# Reshaping a nanobody against a winged helix protein

Target, a winged helix DNA-binding protein from Clostridium botulinum: MESHIFLKDIAKGLNNISWDILSMLKANEKLSYGNIKDKLNISQNKVSKELARLEGALLIDSKRDEVDARVYVFTLTENGFKILDNK

Starting nanobody, numbered sequentially along the chain: QVQLVESGGGLVQAGDSLRLSCAASGRTDSIEYMAWFRQAPGKEREFVAAIFWSDGDTYYADSVRGRFTISKDNAKNTVNLRMNSLKSEDTAIYYCAANVVFDDDDSGPGIMKKYWGQGTQVTVSS

The predicted pose of the binder on its target:
């Protein structure tokens, strides 16, 4: 698959909140939902929707926290890093 | 504190349609969105679709967009996944998930918790 061509199509569908989340995950290896919400200062619903959008686009992953398995943390995928590099 | 039960899986032929259902019970007033994930043999679990409980907004993985439809029935606390034009690549165990975001201690309103169903097998033969 030609990842940079496919990523350009995905990038057209992203909004400012999308890019902010991707950038903060690049700067911080992993962040919890609460970390992301605190940095964005927007409604809980908007944060949750953007995280679902990015997960559906395969740009981020969610995983259980090693200390508290009820909590999920987010990281960039390989495509998440690439889409930021091609921005 | 949220229990999820999937149903509707089975063996079908390529090109067929199938409808999965997920019934939620317990503390369902805390659910922000429900989602379907799937896991094929030897692969990581992957996102399929999500629906937000309050407003019905939907999100799809690109691999299923246009073929799958997620919907909800608020009266029954049920989420459905209608899968059209099934392909052998859609063969997987399909899991329902409920994402809950609330503060149940002093940590504040930023904790996300995900609850999972037991999964339902979908097998698509050529």
């Amino acid at each position: 698959m030609e990842s940079h061509i496919f990523l350009k199509d995905i990038a057209k569908g992203l909004n400012n909140i999308s890019w902010d989340i991707l950038s903060m995950l690049k700067a911080n290896e992993k962040l919890s939902y609460g970390n992301i919400k605190d940095k964005l200062n927007i409604s809980q619903n908007k944060v949750s929707k953007e995280l679902a959008r990015l997960e559906g686009a395969l740009l981020i992953d969610s995983k259980r926290d090693e200390v508290d398995a009820r909590v999920y943390v987010f990281t960039l995928t390989e495509n998440g890093f690439k889409i930021l590099d091609n921005k | 504190q949220v229990q999820l039960v999937e149903s509707g899986g089975g063996l079908v032929q390529a090109g067929d349609s199938l409808r999965l259902s997920c019934a939620a019970s317990g503390r369902t007033d805390s659910i922000e969105y429900m989602a379907w994930f799937r896991q094929a043999p030897g692969k990581e679990r992957e996102f399929v679709a999500a629906i937000f409980w309050s407003d019905g907004d939907t999100y799809y993985a690109d691999s299923v967009r246009g073929r799958f439809t997620i919907s909800k029935d608020n009266a029954k606390n049920t989420v459905n996944l209608r899968m059209n034009s099934l392909k052998s690549e859609d063969t997987a165990i399909y899991y329902c998930a409920a994402n809950v975001v609330f503060d149940d201690d002093d940590s504040g309103p930023g904790i996300m918790k995900k609850y999972w169903g037991q999964g339902t097998q979908v097998t698509v033969s050529s």

The site combines a helical face of the target, including Y33, Q44, S48, K49, A52 and E55, with strand residues S62, Y72 and F74. The binder's CDR1 and CDR2 meet the helices, while CDR3 reaches from target Y33 to the strands. All structures and binding effects here are computed, not measured.

Each design is compared with the baseline, the best design so far. Substitutions are always in the binder.

## D55Q/K113Q/K114M

Binder D55 forms a salt bridge with target K49, K113 lies against the like-charged target R70, and K114 touches target S62 and Y72. Introducing these substitutions sharply lowers predicted affinity, leaving no reliable pose. Losing the salt bridge and K114's hydrogen bond may outweigh any relief from repulsion.

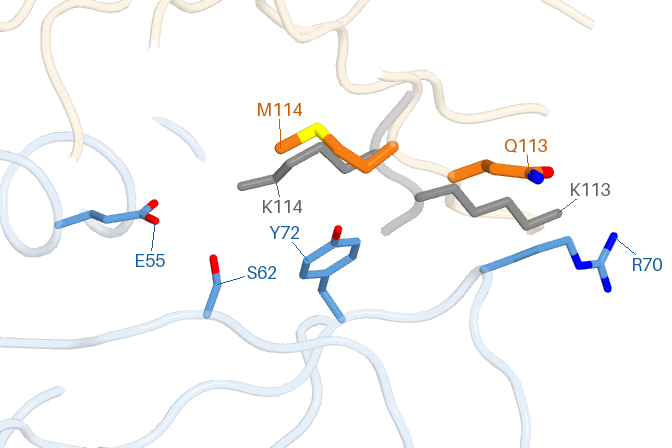
K114M and K113Q overlaid on the earlier pose near target S62, R70 and Y72, with old side chains gray, new ones orange and target residues blue. The close-ups each come from a single predicted structure, whose polar contacts are dashed; the text goes by what most predictions agree on, which may be fewer bonds.

## E32P/Y33K/F52V

Binder E32 hydrogen-bonds to target S48, binder Y33 grazes target S48 and A52, and F52 covers target S48, K49 and A52. With these substitutions, the binder is predicted to underperform the baseline. Its placement is uncertain, but proline cannot supply that hydrogen bond and valine offers less surface.

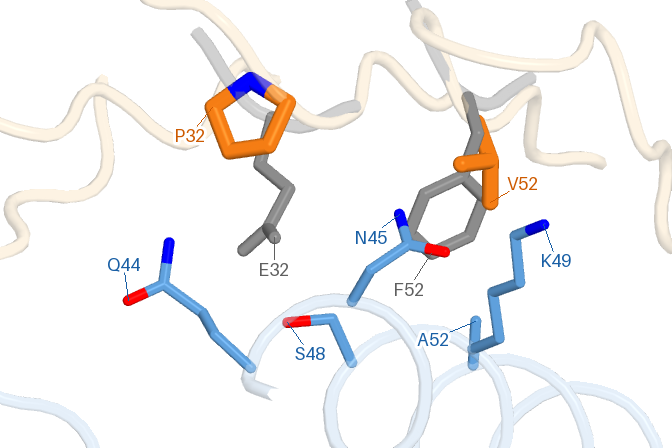
F52V and E32P overlaid on the earlier pose near target S48, K49 and A52.

## E32G/F52G/K114G

Binder E32 and F52 meet the helix around target S48, and K114 meets the strands. This variant is expected to bind far worse and finds no convincing pose. Removing three contacting side chains probably weakens both sides of the interface.

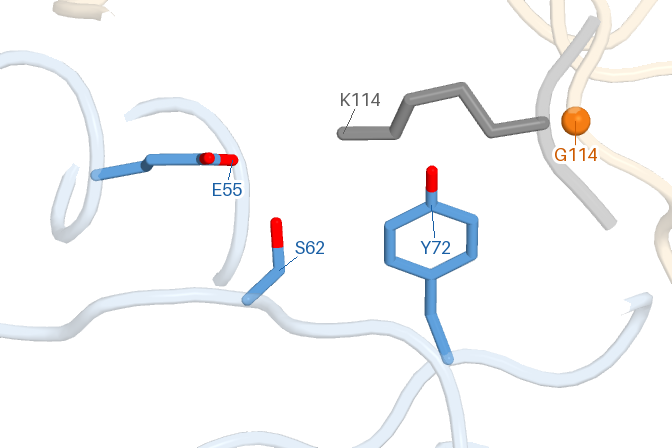
K114G overlaid on the earlier pose near target E55, S62 and Y72.

## E32S/D57S/Y59N

Binder E32 bonds to target S48, D57 pairs with target K49, and Y59 lies against target K49 and R53. Here the predicted binding is much looser, with no dependable geometry. These small neutral replacements likely sacrifice both reach and attraction to the target's basic patch.

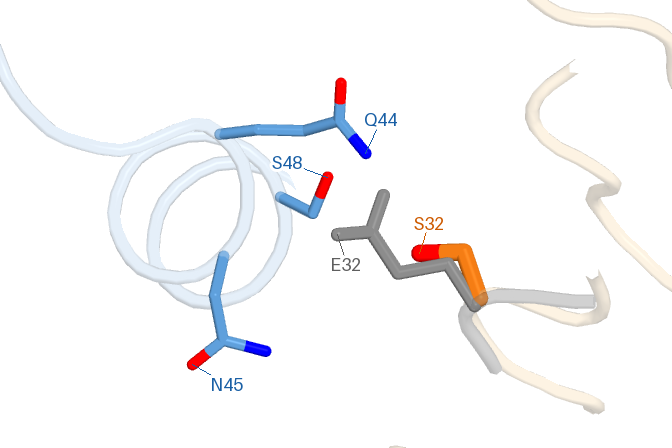
E32S overlaid on the earlier pose near target Q44, N45 and S48.

## E32H/D55W/K113W

Binder E32 and D55 make polar contacts with target S48 and K49, and K113 rests on target R70. Introducing three rings greatly reduces predicted affinity. The pose is unresolved, so added bulk and lost acidic groups are both possible causes.

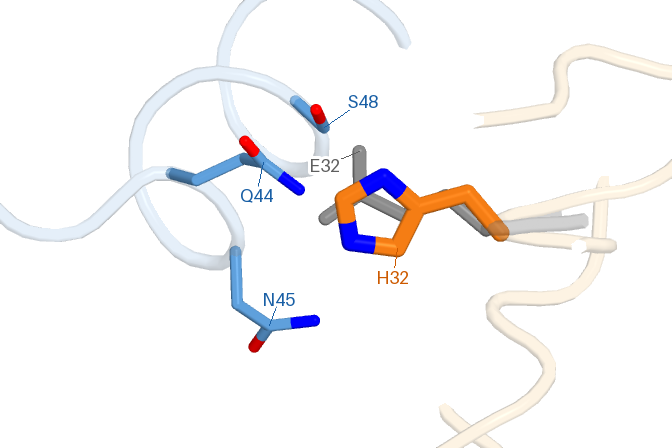
E32H overlaid on the earlier pose near target Q44, N45 and S48.

## F52I/Y59R

Binder F52 and Y59 both lie against target K49, with Y59 also reaching target R53. With F52I/Y59R in place, the modelled binder falls behind the baseline and has no clear pose. Arginine may be repelled by those basic residues, and isoleucine lacks a flat packing face.

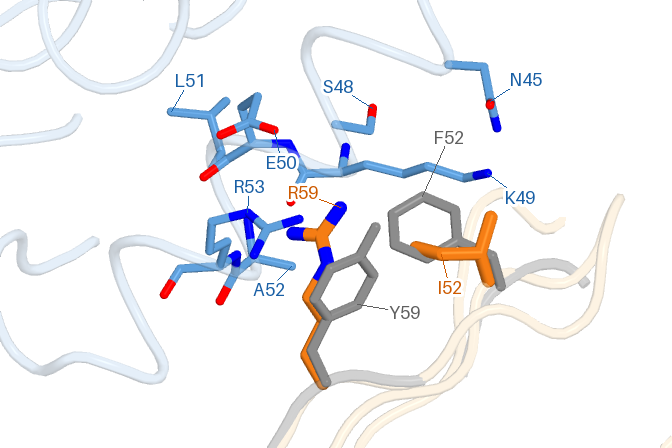
F52I and Y59R overlaid on the earlier pose near target K49, A52 and R53.

## P109N/G110L/K113R

Binder P109 skims target Y33 and K37, G110 makes a backbone hydrogen bond with target G34, and K113 adjoins target R70. This variant is predicted to bind better and becomes the baseline.

L110 keeps the backbone bond and adds packing against target Y33 and K37, while binder I111 gains target V71. N109 only brushes target D38, and R113 still faces target R70. Leucine's added nonpolar surface is a plausible explanation, though its effect is not isolated.

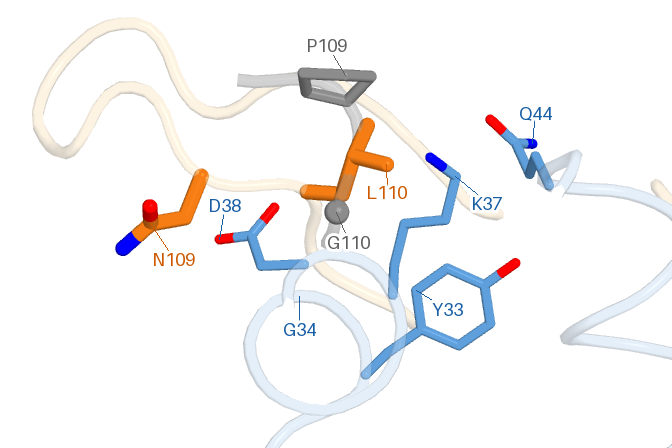
G110L and P109N beside target Y33, G34, K37 and D38.

## E32Y/L110F/K114L

Binder E32 now bonds to target Q44 and S48, L110 rests on target Y33 and K37, and K114 on target Y72. For this combination, computed binding is far weaker and no pose is trustworthy. The rings may crowd the helices, and two charged groups also disappear.

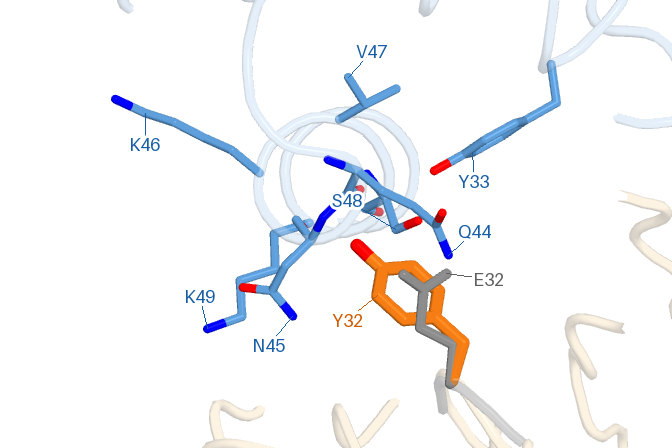
E32Y overlaid on the earlier pose near target Q44, N45 and S48.

## M112W

Binder M112 nestles against target Y33, Y72 and F74, with a backbone hydrogen bond to target Y72. Introducing M112W leaves predicted affinity about the same, so methionine stays.

Tryptophan keeps those aromatic neighbors and reaches target S62, but loses the backbone bond. Binder K114 gains a salt bridge to target E55, while binder F47 and Y59 lose some packing. The gains and losses seem to cancel.

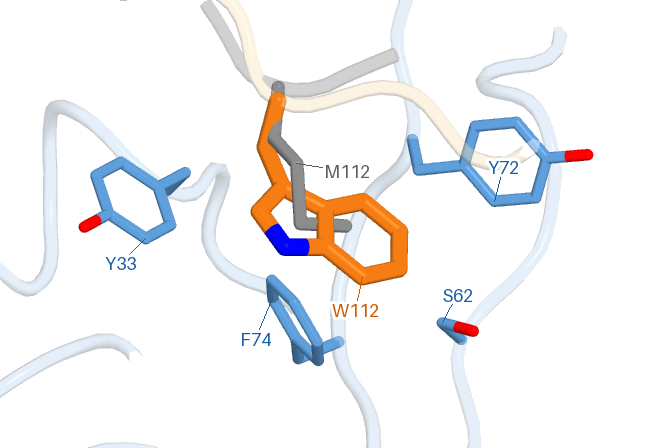
M112W among target Y33, S62, Y72 and F74.

## F52L/V101D/I111F

Binder F52 covers the helix at target A52, V101 touches target Y33 and Q44, and I111 meets target V71. With these substitutions, the binder is predicted to fall far short of the baseline, without a settled pose. Burying aspartate against target Y33 could be costly, although the other changes may contribute.

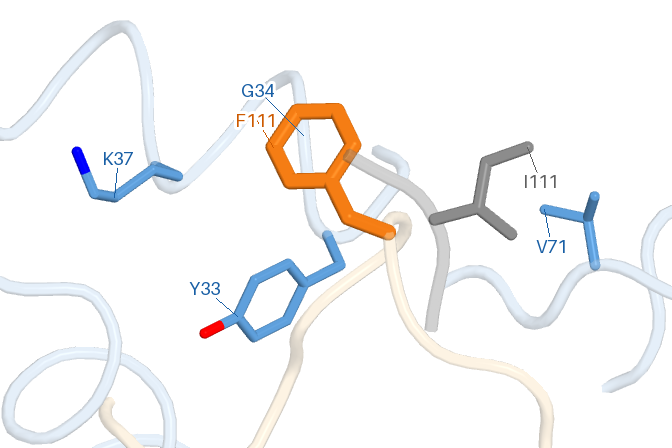
I111F overlaid on the earlier pose near target Y33 and V71.

## F52W

Binder F52 lies across target S48, K49 and A52. The tryptophan variant is expected to bind better and becomes the baseline.

W52 preserves that packing and adds a hydrogen bond to target S48, while binder K114 gains a salt bridge to target E55. In this background, indole probably helps by combining a broad face with a hydrogen-bond donor.

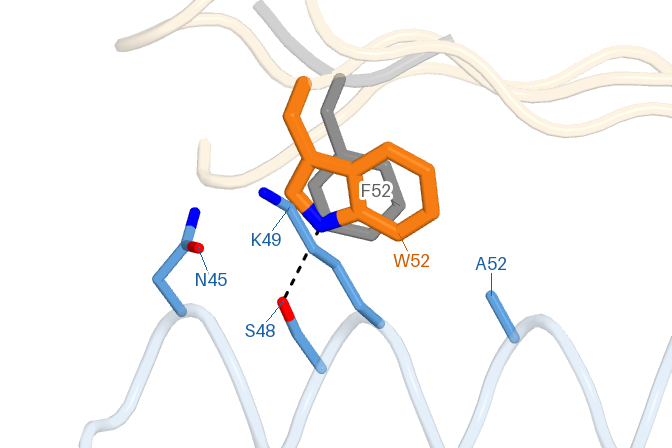
F52W beside target S48, K49 and A52.

## Y33I/W52F/M112W

Binder Y33 and W52 both contact target S48 and A52, and M112 touches target Y33, Y72 and F74. This time the modelled binding is looser.

I33 retains only target S48, and F52 only target K49. W112 reaches toward target S48 and L51, losing the backbone bond to target Y72, and L110 loses its bond to target G34. Together these changes suggest a less favorably seated CDR3.

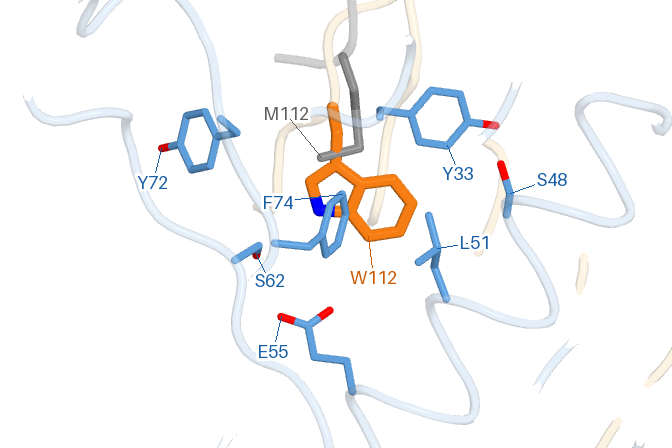
M112W near target Y33, S48, L51 and F74.

## N99D/I111S

Binder N99 has no persistent target contact, and I111 rests on target V71. Introducing N99D/I111S lowers predicted affinity.

D99 also stays clear of the target and S111 still touches target V71, but K114 loses a hydrogen bond to target S62. Serine's smaller, polar surface may support the loop less well, though the contacts do not settle this.

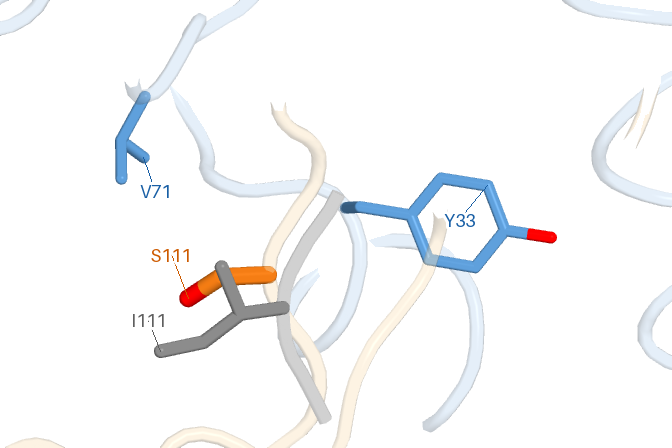
I111S beside target Y33 and V71.

## E32Q/Y33L

Binder E32 bonds to target Q44 and S48, and binder Y33 lies on target S48 and A52. With E32Q/Y33L in place, the binder is expected to trail the baseline.

Q32 hydrogen-bonds to target Y33 instead, L33 hardly reaches target S48, and K114 loses its salt bridge. CDR1 seems to have a poorer hold on the helix.

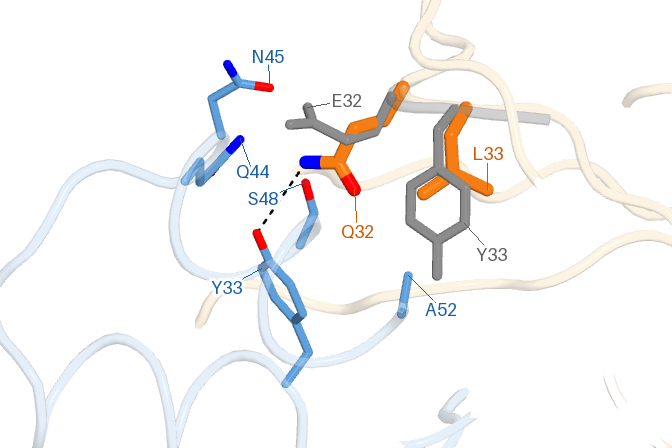
E32Q and Y33L near target Y33, Q44, S48 and A52.

## D55E/D57Y/R113L

Binder D55 and D57 both pair with target K49, while R113 adjoins target R70. This variant is predicted to bind much worse, with no credible pose. Removing one carboxylate and extending the other may disrupt the pairing, and relieving the like charges does not compensate.

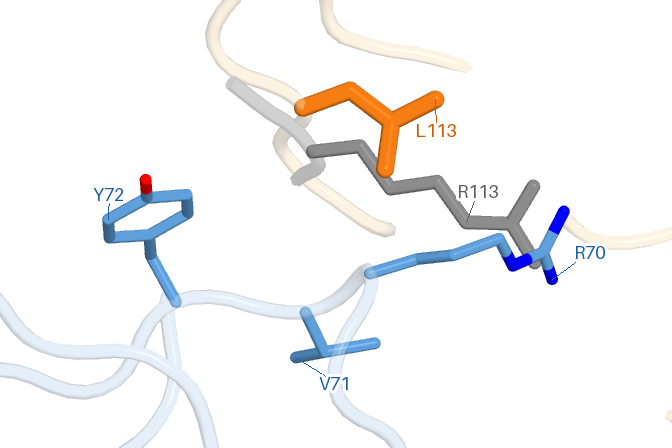
R113L overlaid on the earlier pose near target R70, V71 and Y72.

## E32D/Y33I/M112W

Binder E32 contacts target Q44 and S48, binder Y33 contacts target S48 and A52, and M112 meets the target's aromatic cluster. Here predicted binding is tighter, and all three substitutions enter the baseline.

D32 keeps the hydrogen bond to target S48, with I33 packed alongside, although W52 loses its own bond there. W112 spans target Y33, S62, Y72 and F74, and R113 gains target Y72. Y33I/M112W fared worse alongside binder E32 and F52, so the shorter acid, the retained W52 or both probably help the pair fit.

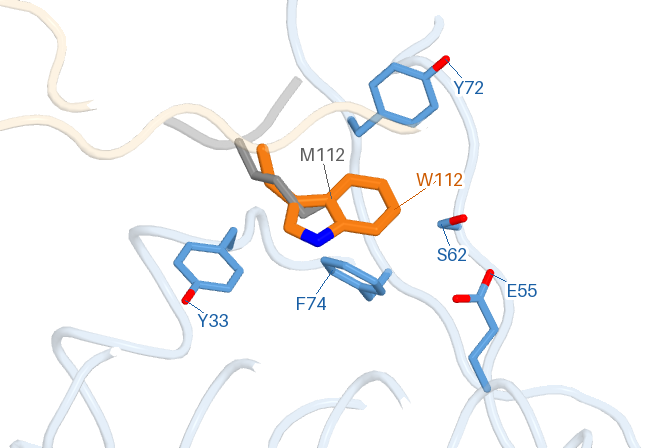
M112W among target Y33, S62, Y72 and F74.

## W52F/N99D

Binder W52 now packs against target K49 and A52 without its hydrogen bond, and N99 makes no lasting contact. Introducing W52F/N99D raises predicted affinity, and both are kept.

F52 preserves the packing, so indole may offer little once its hydrogen bond is gone. D99 sits near the like-charged target E55, which should be unfavorable. The contacts do not explain the gain.

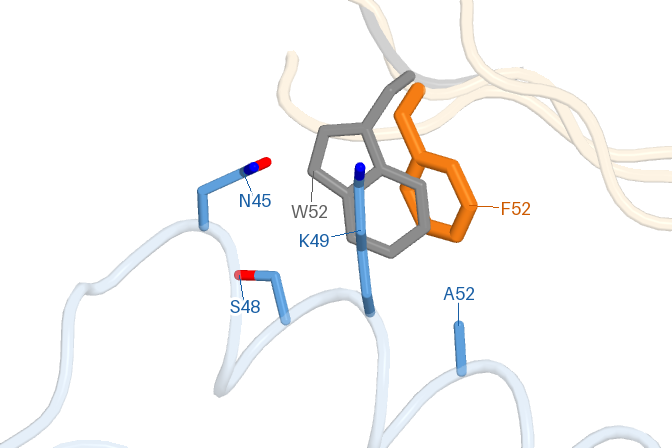
W52F beside target S48, K49 and A52.

## W112L

Binder W112 contacts target Y33, S62, Y72 and F74. With W112L in place, the binder is predicted to underperform the baseline by a wide margin.

Leucine keeps the three aromatic contacts and restores the backbone bond to target Y72, but loses target S62, and R113 shifts back to target R70. This background seems to depend on tryptophan's breadth, even though methionine did about as well in an earlier one.

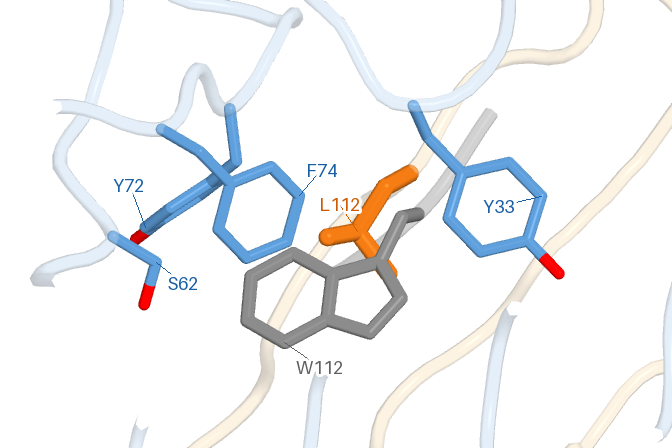
W112L among target Y33, S62, Y72 and F74.

## D32H/I33Y/R113W

Binder D32 and I33 meet target S48, and R113 lies against target Y72. This variant is expected to bind far worse and has no reliable pose. Three larger side chains may crowd the interface, but their effects cannot be separated.

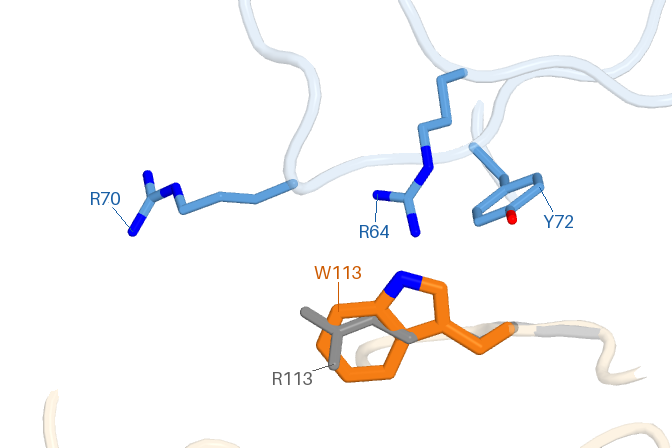
R113W overlaid on the earlier pose near target R64, R70 and Y72.

## The final design and the target's preferences

The best design is the one produced by W52F/N99D: QVQLVESGGGLVQAGDSLRLSCAASGRTDSIDIMAWFRQAPGKEREFVAAIFWSDGDTYYADSVRGRFTISKDNAKNTVNLRMNSLKSEDTAIYYCAADVVFDDDDSGNLIWRKYWGQGTQVTVSS

It differs from the start by E32D/Y33I/N99D/P109N/G110L/M112W/K113R and is predicted to bind far better, with a confidently modelled interface.

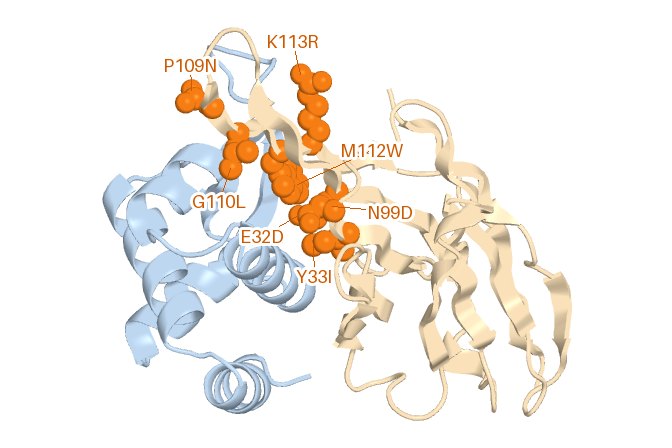
The final complex, with the target pale blue, the binder pale orange and side chains that differ from the start as orange spheres.

Around target Y33, the predictions favor nonpolar packing from binder V101, L110 and W112. Tryptophan also covers target S62, Y72 and F74, and leucine is a poor replacement for it.

On the helical face, they favor a short acid at binder 32 to bond with target S48, I33 beside it, and an aromatic at binder 52 over target K49 and A52. Whether phenylalanine or tryptophan serves better appears to depend on the neighbors. Binder D55 and D57 pair with target K49, Y59 packs against target R53, and K114 pairs with target E55.

The predictions argue against removing those charges, putting a nonaromatic residue at binder 52, or placing rings at binder 32 or 113. These warnings come from combined substitutions, often without a reliable pose, so they are less certain than the case for keeping W112 over leucine.